Interviewer: The target is a copper-binding protein from a Nitrososphaerota archaeon: MLEESGFGFLQGPSNMLNTTNATATNNTLISKSVQINSADTKEGTDGKSVNIDLQIQPYPISKNVDSQFMITFLQPSTQTVQVHVDYDFAITKMNSEVFRASSKTGQPLLHTAEGIVKIPYKFEEPGQYSLQVSIMGINFIPIQTEQALFDLKIS

The starting minibinder is: MRRRRNPWDDLLEDALEEAIEALAPIYDGYTEDAQNELSGEKGDPESREIARELLQIIRRLVRLRRRVRRRAR

A model of the two together, with the target as the first chain:
Amino acid sequence: MLEESGFGFLQGPSNMLNTTNATATNNTLISKSVQINSADTKEGTDGKSVNIDLQIQPYPISKNVDSQFMITFLQPSTQTVQVHVDYDFAITKMNSEVFRASSKTGQPLLHTAEGIVKIPYKFEEPGQYSLQVSIMGINFIPIQTEQALFDLKIS
Amino acid sequence: MRRRRNPWDDLLEDALEEAIEALAPIYDGYTEDAQNELSGEKGDPESREIARELLQIIRRLVRLRRRVRRRAR
């Protein structure tokens, strides 16, 4: 496959993957993001295996305030919590990744048995940020990575 | 068309179910420790390594179980 940049899905560190998005490569592509306008925002992953409920405390967020992201993975048809999800969470400003949960723990991915994750973060600069929640496994079954993107303004 | 069941497939499926049921909660315990660092606690690098290996083992067991289940259909 020539766009095996597409197979570059295997190459996690490539910034180019973020651009093609991998999973969603495709072209039209483009990963579509949802603007966060309240303390609670929901969005399905691009592969539709889960919906993500993203809760932010406090909201709105100012720089230099300790903040928490609570991510709940939901089964799309029932809106009940999806247990045993392999995931990651990243924050990007201006195409530069400023946080990645798996990098902080030194693991290639993270796992939530309960389908709920709380991630603290403090923004040091105001501006527009992109939050990426990705999943790569459900109930110990690997899947092609799916993601949901959220836009967040920090004052 | 119905397919005849291989009797080893039933035994293997049962064994895989038991193994997955035993290992999954142990893996969850190891990942909980590894993920405590996200909330500001100190992590345990050895637990992270064990969790990574357990995940690979459990994924292989689950994959084989799906393969065996498909043979029965």

Designer: All structures here are predicted, and the binding outcomes are computed from them, not measured.

Interviewer: The first round is A34V+R48S+R59A, spanning binder helices 1 and 2. What happens?

Designer: The starting design cannot be placed reliably on the target, so its contacts are unknown. With these mutations, predicted binding is weaker. The variant's placement is also uncertain, leaving no structural explanation.

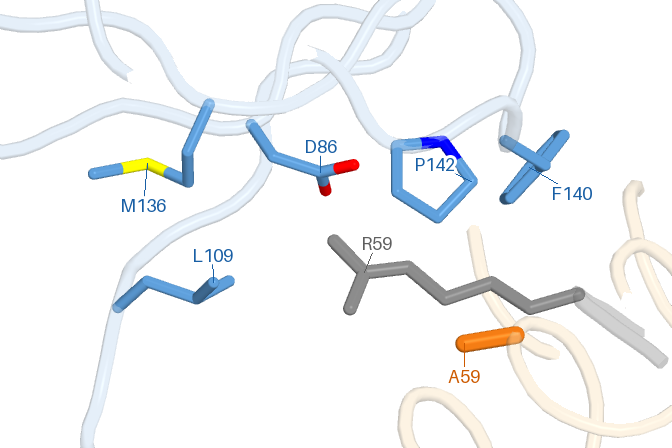
R59A near target Asp86 and Phe140, with the old side chain gray, the new one orange and target residues blue. The close-ups each come from a single predicted structure, whose polar contacts are dashed; the description keeps to bonds found in a majority of the models.

Interviewer: And A34V+I58L+R59Y, again on the starting design?

Designer: Predicted affinity increases, and this becomes the template for further mutations. Binder Val34 rests against target Thr105 and Gln107, and Leu58 against target Phe140. Binder Tyr59 hydrogen-bonds to target Asp86 and lies against Phe140, Ile141 and Pro142. A ring bearing a hydroxyl plausibly suits this nonpolar patch beside an acid, though the mutations share the credit.

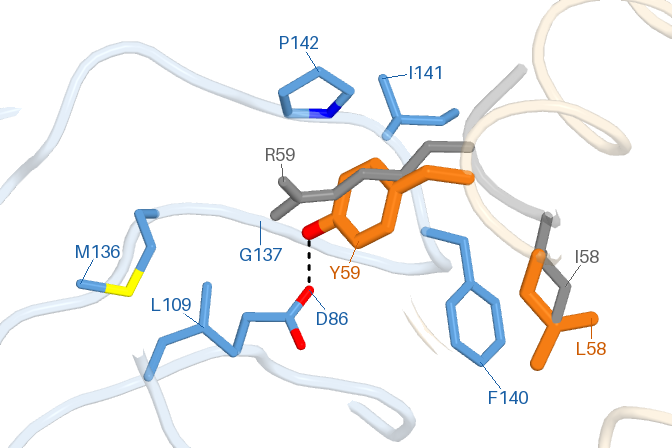
R59Y and I58L near target Asp86, Phe140, Ile141 and Pro142.

Interviewer: What about S39E+Q56P+A72P?

Designer: Ser39, in helix 1, grazes target Pro120; Gln56 and Ala72, in helix 2, make no lasting contact. Predicted binding is essentially unchanged, so the template stays. Glu39 reaches target Lys118 and Pro56 target Phe7, while Tyr59 loses target Ile141, perhaps offsetting the gains.

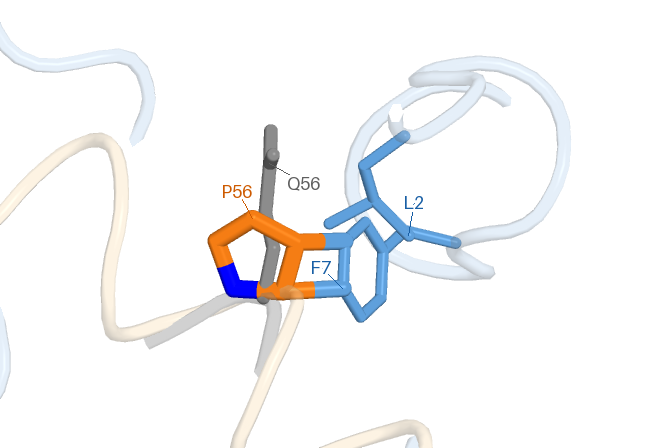
Q56P near target Leu2 and Phe7.

Interviewer: How does Y27W+R48Y+R52L fare?

Designer: Helix 1's Tyr27 touches target His111 and Phe140. In helix 2, Arg48 meets target Thr105 and Gln107, and Arg52 target Pro108. The combination is predicted to destabilize the complex greatly. No reliable placement remains, so contacts cannot identify the cause.

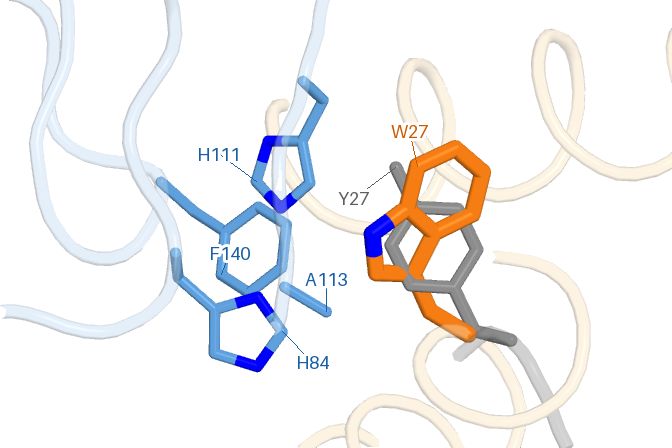
Y27W near target His84, His111 and Phe140.

Interviewer: And Q35Y+S39F+R66L?

Designer: Helix 1's Gln35 hydrogen-bonds to target Tyr87 and the Lys118 backbone. Ser39 skims target Pro120, and helix 2's Arg66 touches target Ile141. Predicted affinity decreases sharply, and the binding arrangement becomes uncertain. Losing glutamine's hydrogen bonds may contribute.

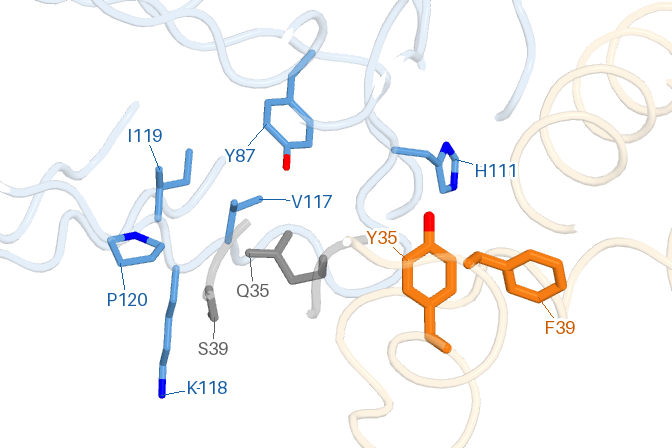
Q35Y and S39F, overlaid on the template's pose, near target Tyr87, Lys118 and Pro120.

Interviewer: What does E37T+Q56P do?

Designer: Helix 1's Glu37 brushes target Lys104 and Thr105, while Gln56 has no consistent partner. This pair is expected to enhance affinity and joins the template. Thr37 settles against target Thr105, while Pro56 makes no lasting contact. The shorter threonine may fit better, but its effect is not isolated.

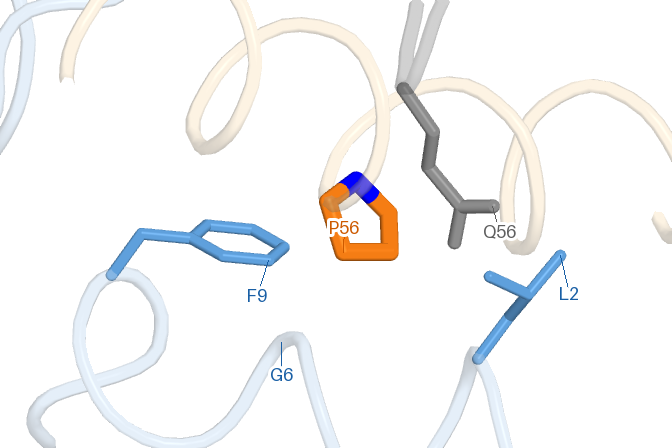
Q56P near target Leu2, Gly6 and Phe9.

Interviewer: What about S39A+Y59R?

Designer: Ser39 grazes target Pro120, and Tyr59 spans target Asp86 and the Phe140 patch. Predicted binding is weaker. Ala39 keeps the marginal contact. Arg59 forms a salt bridge with target Asp86 and a hydrogen bond to the Met136 backbone, but loses Ile141. Charge pairing may not replace the ring's packing.

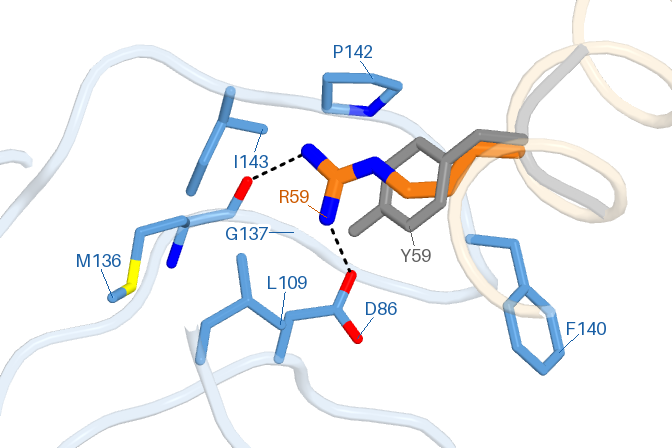
Y59R near target Asp86, Met136 and Phe140.

Interviewer: And A24V alone?

Designer: Ala24, in helix 1, only just reaches target Phe140. The mutation is predicted to stabilize the complex and is kept. Valine now sits against that ring, its two extra carbons probably burying more nonpolar surface.

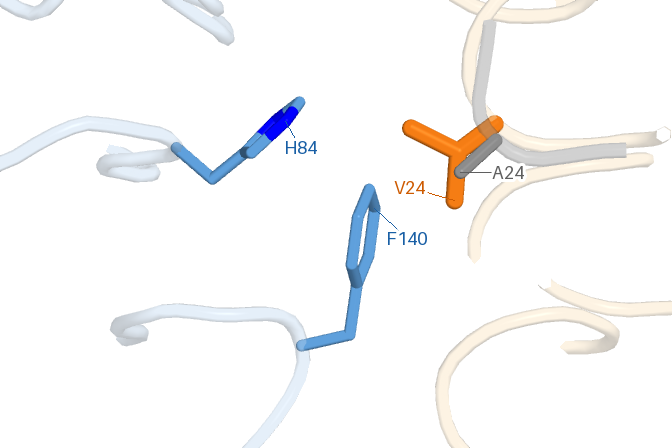
A24V near target His84 and Phe140.

Interviewer: How about a round with R52K+V62Y, both in helix 2?

Designer: In this template, Arg52 hydrogen-bonds to the backbone of target Gly106, and Val62 touches target Phe140. The pair is expected to reduce affinity. Lys52 trades that bond for contact with target Pro108, while Tyr62 stays on target Phe140. Either the lost bond or the added bulk could be responsible.

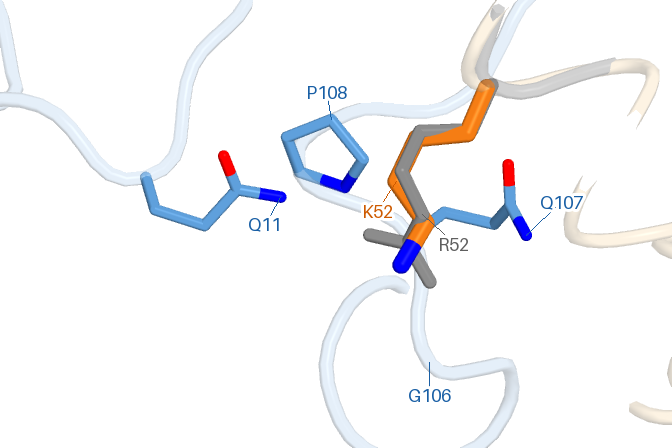
R52K near target Gly106, Gln107 and Pro108, with the old binder overlaid on the new pose.

Interviewer: What does S39E do by itself?

Designer: Ser39 still skims target Pro120. Predicted affinity holds about level, so serine stays. Glu39 contacts that proline more fully, but binder Leu38 loses target Lys104, possibly an even trade.

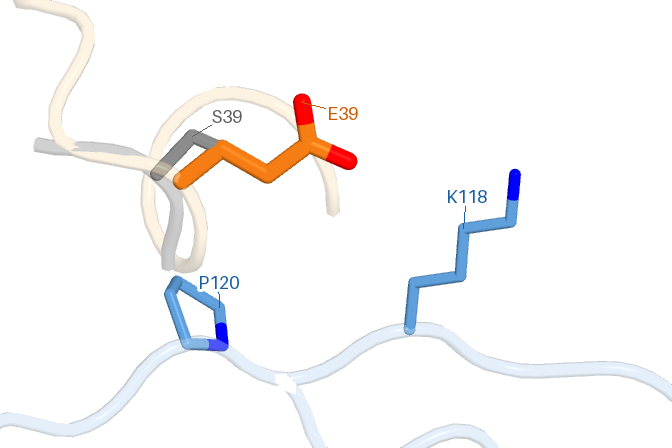
S39E near target Lys118 and Pro120.

Interviewer: And Y59I+R66V?

Designer: Tyr59 bonds to target Asp86 and, like binder Arg66, touches target Ile141. These mutations are predicted to diminish binding severely. Ile59 retains only target Phe140 and Pro142, and Val66 has no stable partner. The shorter side chains probably lack reach, and isoleucine has no hydroxyl for the acid.

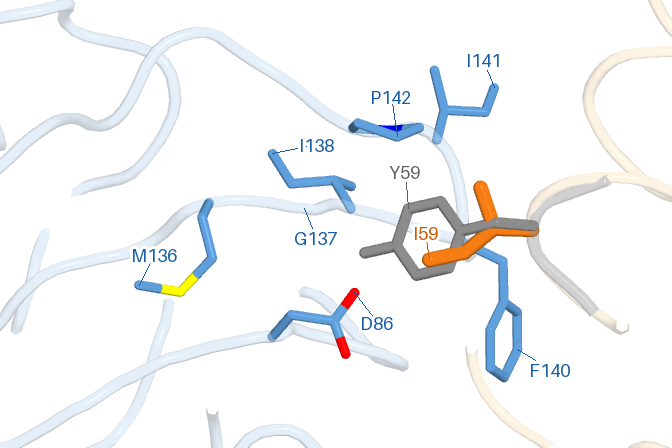
Y59I near target Asp86, Phe140 and Pro142.

Interviewer: What happens with V24T+L58K?

Designer: Binder Val24 and Leu58 both lean on target Phe140. Predicted binding is much weaker. Thr24 leaves the ring and merely brushes target His84; Lys58 stays on the ring. Polar or charged groups likely suit this nonpolar spot poorly.

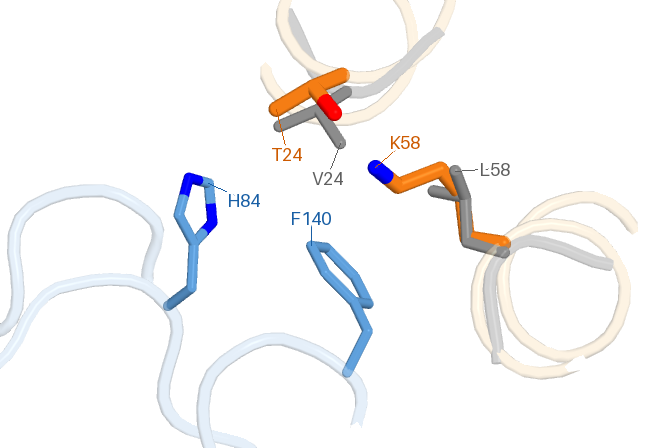
V24T and L58K near target His84 and Phe140, with the old binder overlaid on the new pose.

Interviewer: And V24F+Y27F+L58Y?

Designer: All three template residues contact target Phe140, and Tyr27 also meets target His111. Predicted affinity decreases steeply, with no dependable placement left. New rings at binder positions 24 and 58 may overcrowd the site, though no contacts are available to confirm that.

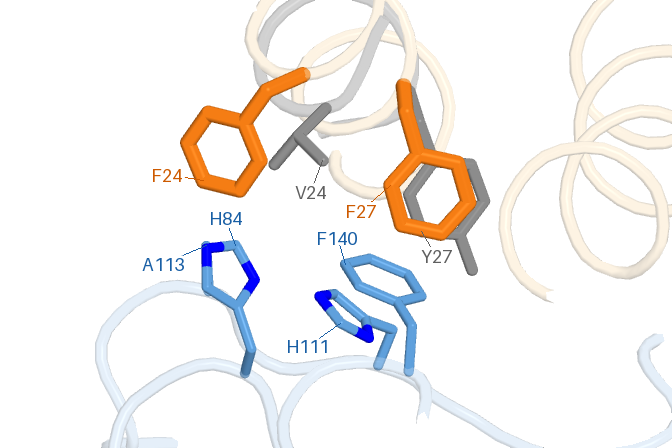
Y27F and V24F, overlaid on the template's pose, near target His84, His111 and Phe140.

Interviewer: What about R48Q+L55V+Y59L, along helix 2?

Designer: Arg48's backbone bonds to target Gln107, Leu55 touches target Leu109 and Phe140, and Tyr59 links target Asp86 with the Phe140 patch. The set is expected to reduce affinity greatly. The binder shifts, and although Gln48 keeps the backbone bond, Val55 retains only target Leu109 and Leu59 only target Pro142. The smaller side chains seem to leave the patch underfilled, despite new hydrogen bonds from helix 1.

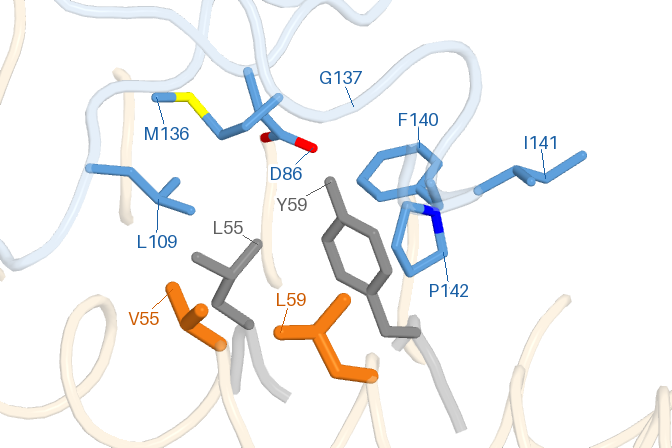
Y59L and L55V near target Asp86, Leu109, Phe140 and Pro142.

Interviewer: How does S39A+R52N+L58G fare?

Designer: Ser39 grazes target Pro120, Arg52 bonds to target Gly106, and Leu58 rests on target Phe140. Predicted binding is far weaker. Ala39 stays marginal, and Asn52 hydrogen-bonds to target Gln107 while binder Arg48 loses its bond there. Gly58 hardly reaches target Phe140; lacking a side chain, it probably leaves a gap and may loosen the helix.

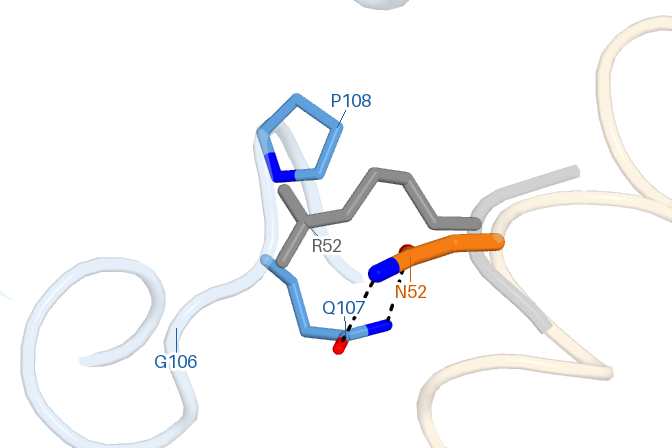
R52N near target Gly106, Gln107 and Pro108.

Interviewer: And Y27H+D28S+S39E, in helix 1?

Designer: Tyr27 touches target His111 and Phe140, Asp28 meets target Ala113, and Ser39 skims target Pro120. This round is predicted to boost binding, and all three mutations are kept. His27 retains only target His111, while Ser28 and Glu39 make glancing contacts. Elsewhere, binder Leu38 swaps packing for a backbone hydrogen bond to target Lys104, and Leu55 gains target Asp86. Those adjustments may help, but the mutated residues' own contacts don't explain the gain.

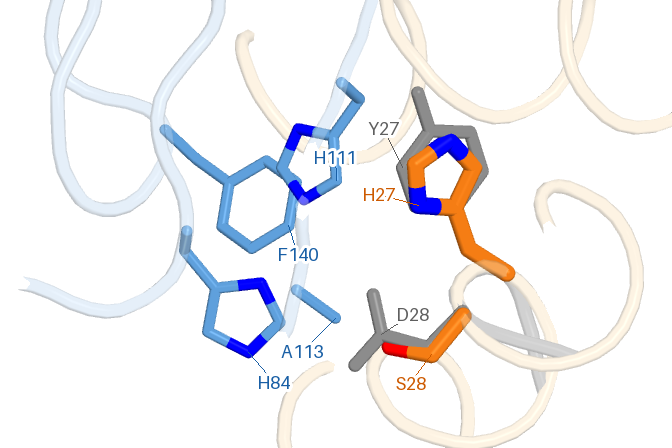
Y27H and D28S near target His84, His111 and Ala113, with the old binder overlaid on the new pose.

Interviewer: Which design is best overall?

Designer: The one carrying A24V+Y27H+D28S+A34V+E37T+S39E+Q56P+I58L+R59Y. Its interface is confidently modelled, and predicted binding is far stronger than at the start: MRRRRNPWDDLLEDALEEAIEALVPIHSGYTEDVQNTLEGEKGDPESREIARELLPILYRLVRLRRRVRRRAR

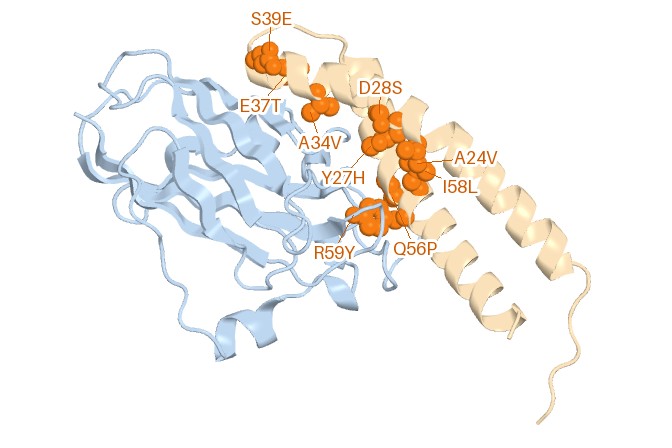
The final complex, with the target pale blue, the binder pale orange and side chains that differ from the start as orange spheres.

Interviewer: What does this target want from a binder?

Designer: The predictions favor medium-sized nonpolar side chains around target Phe140, supplied by binder Val24, Leu55, Leu58 and Val62, plus Tyr59 to cover that patch and hydrogen-bond to target Asp86. Only Val24's benefit is isolated.

Around this core, binder Val34, Thr37 and Leu38 gather at target Thr105, and His27 meets target His111. Binder Gln35 offers an amide to the target's Lys118 backbone, while Arg48 and Arg52 meet target Gln107 and Pro108. Binder position 39 accepts serine or glutamate.

Judging from combined mutations, the predictions disfavor polar groups, bulky rings or glycine in the binder's valine and leucine cluster, shorter side chains at 55 and 66, and arginine, isoleucine or leucine in place of Tyr59.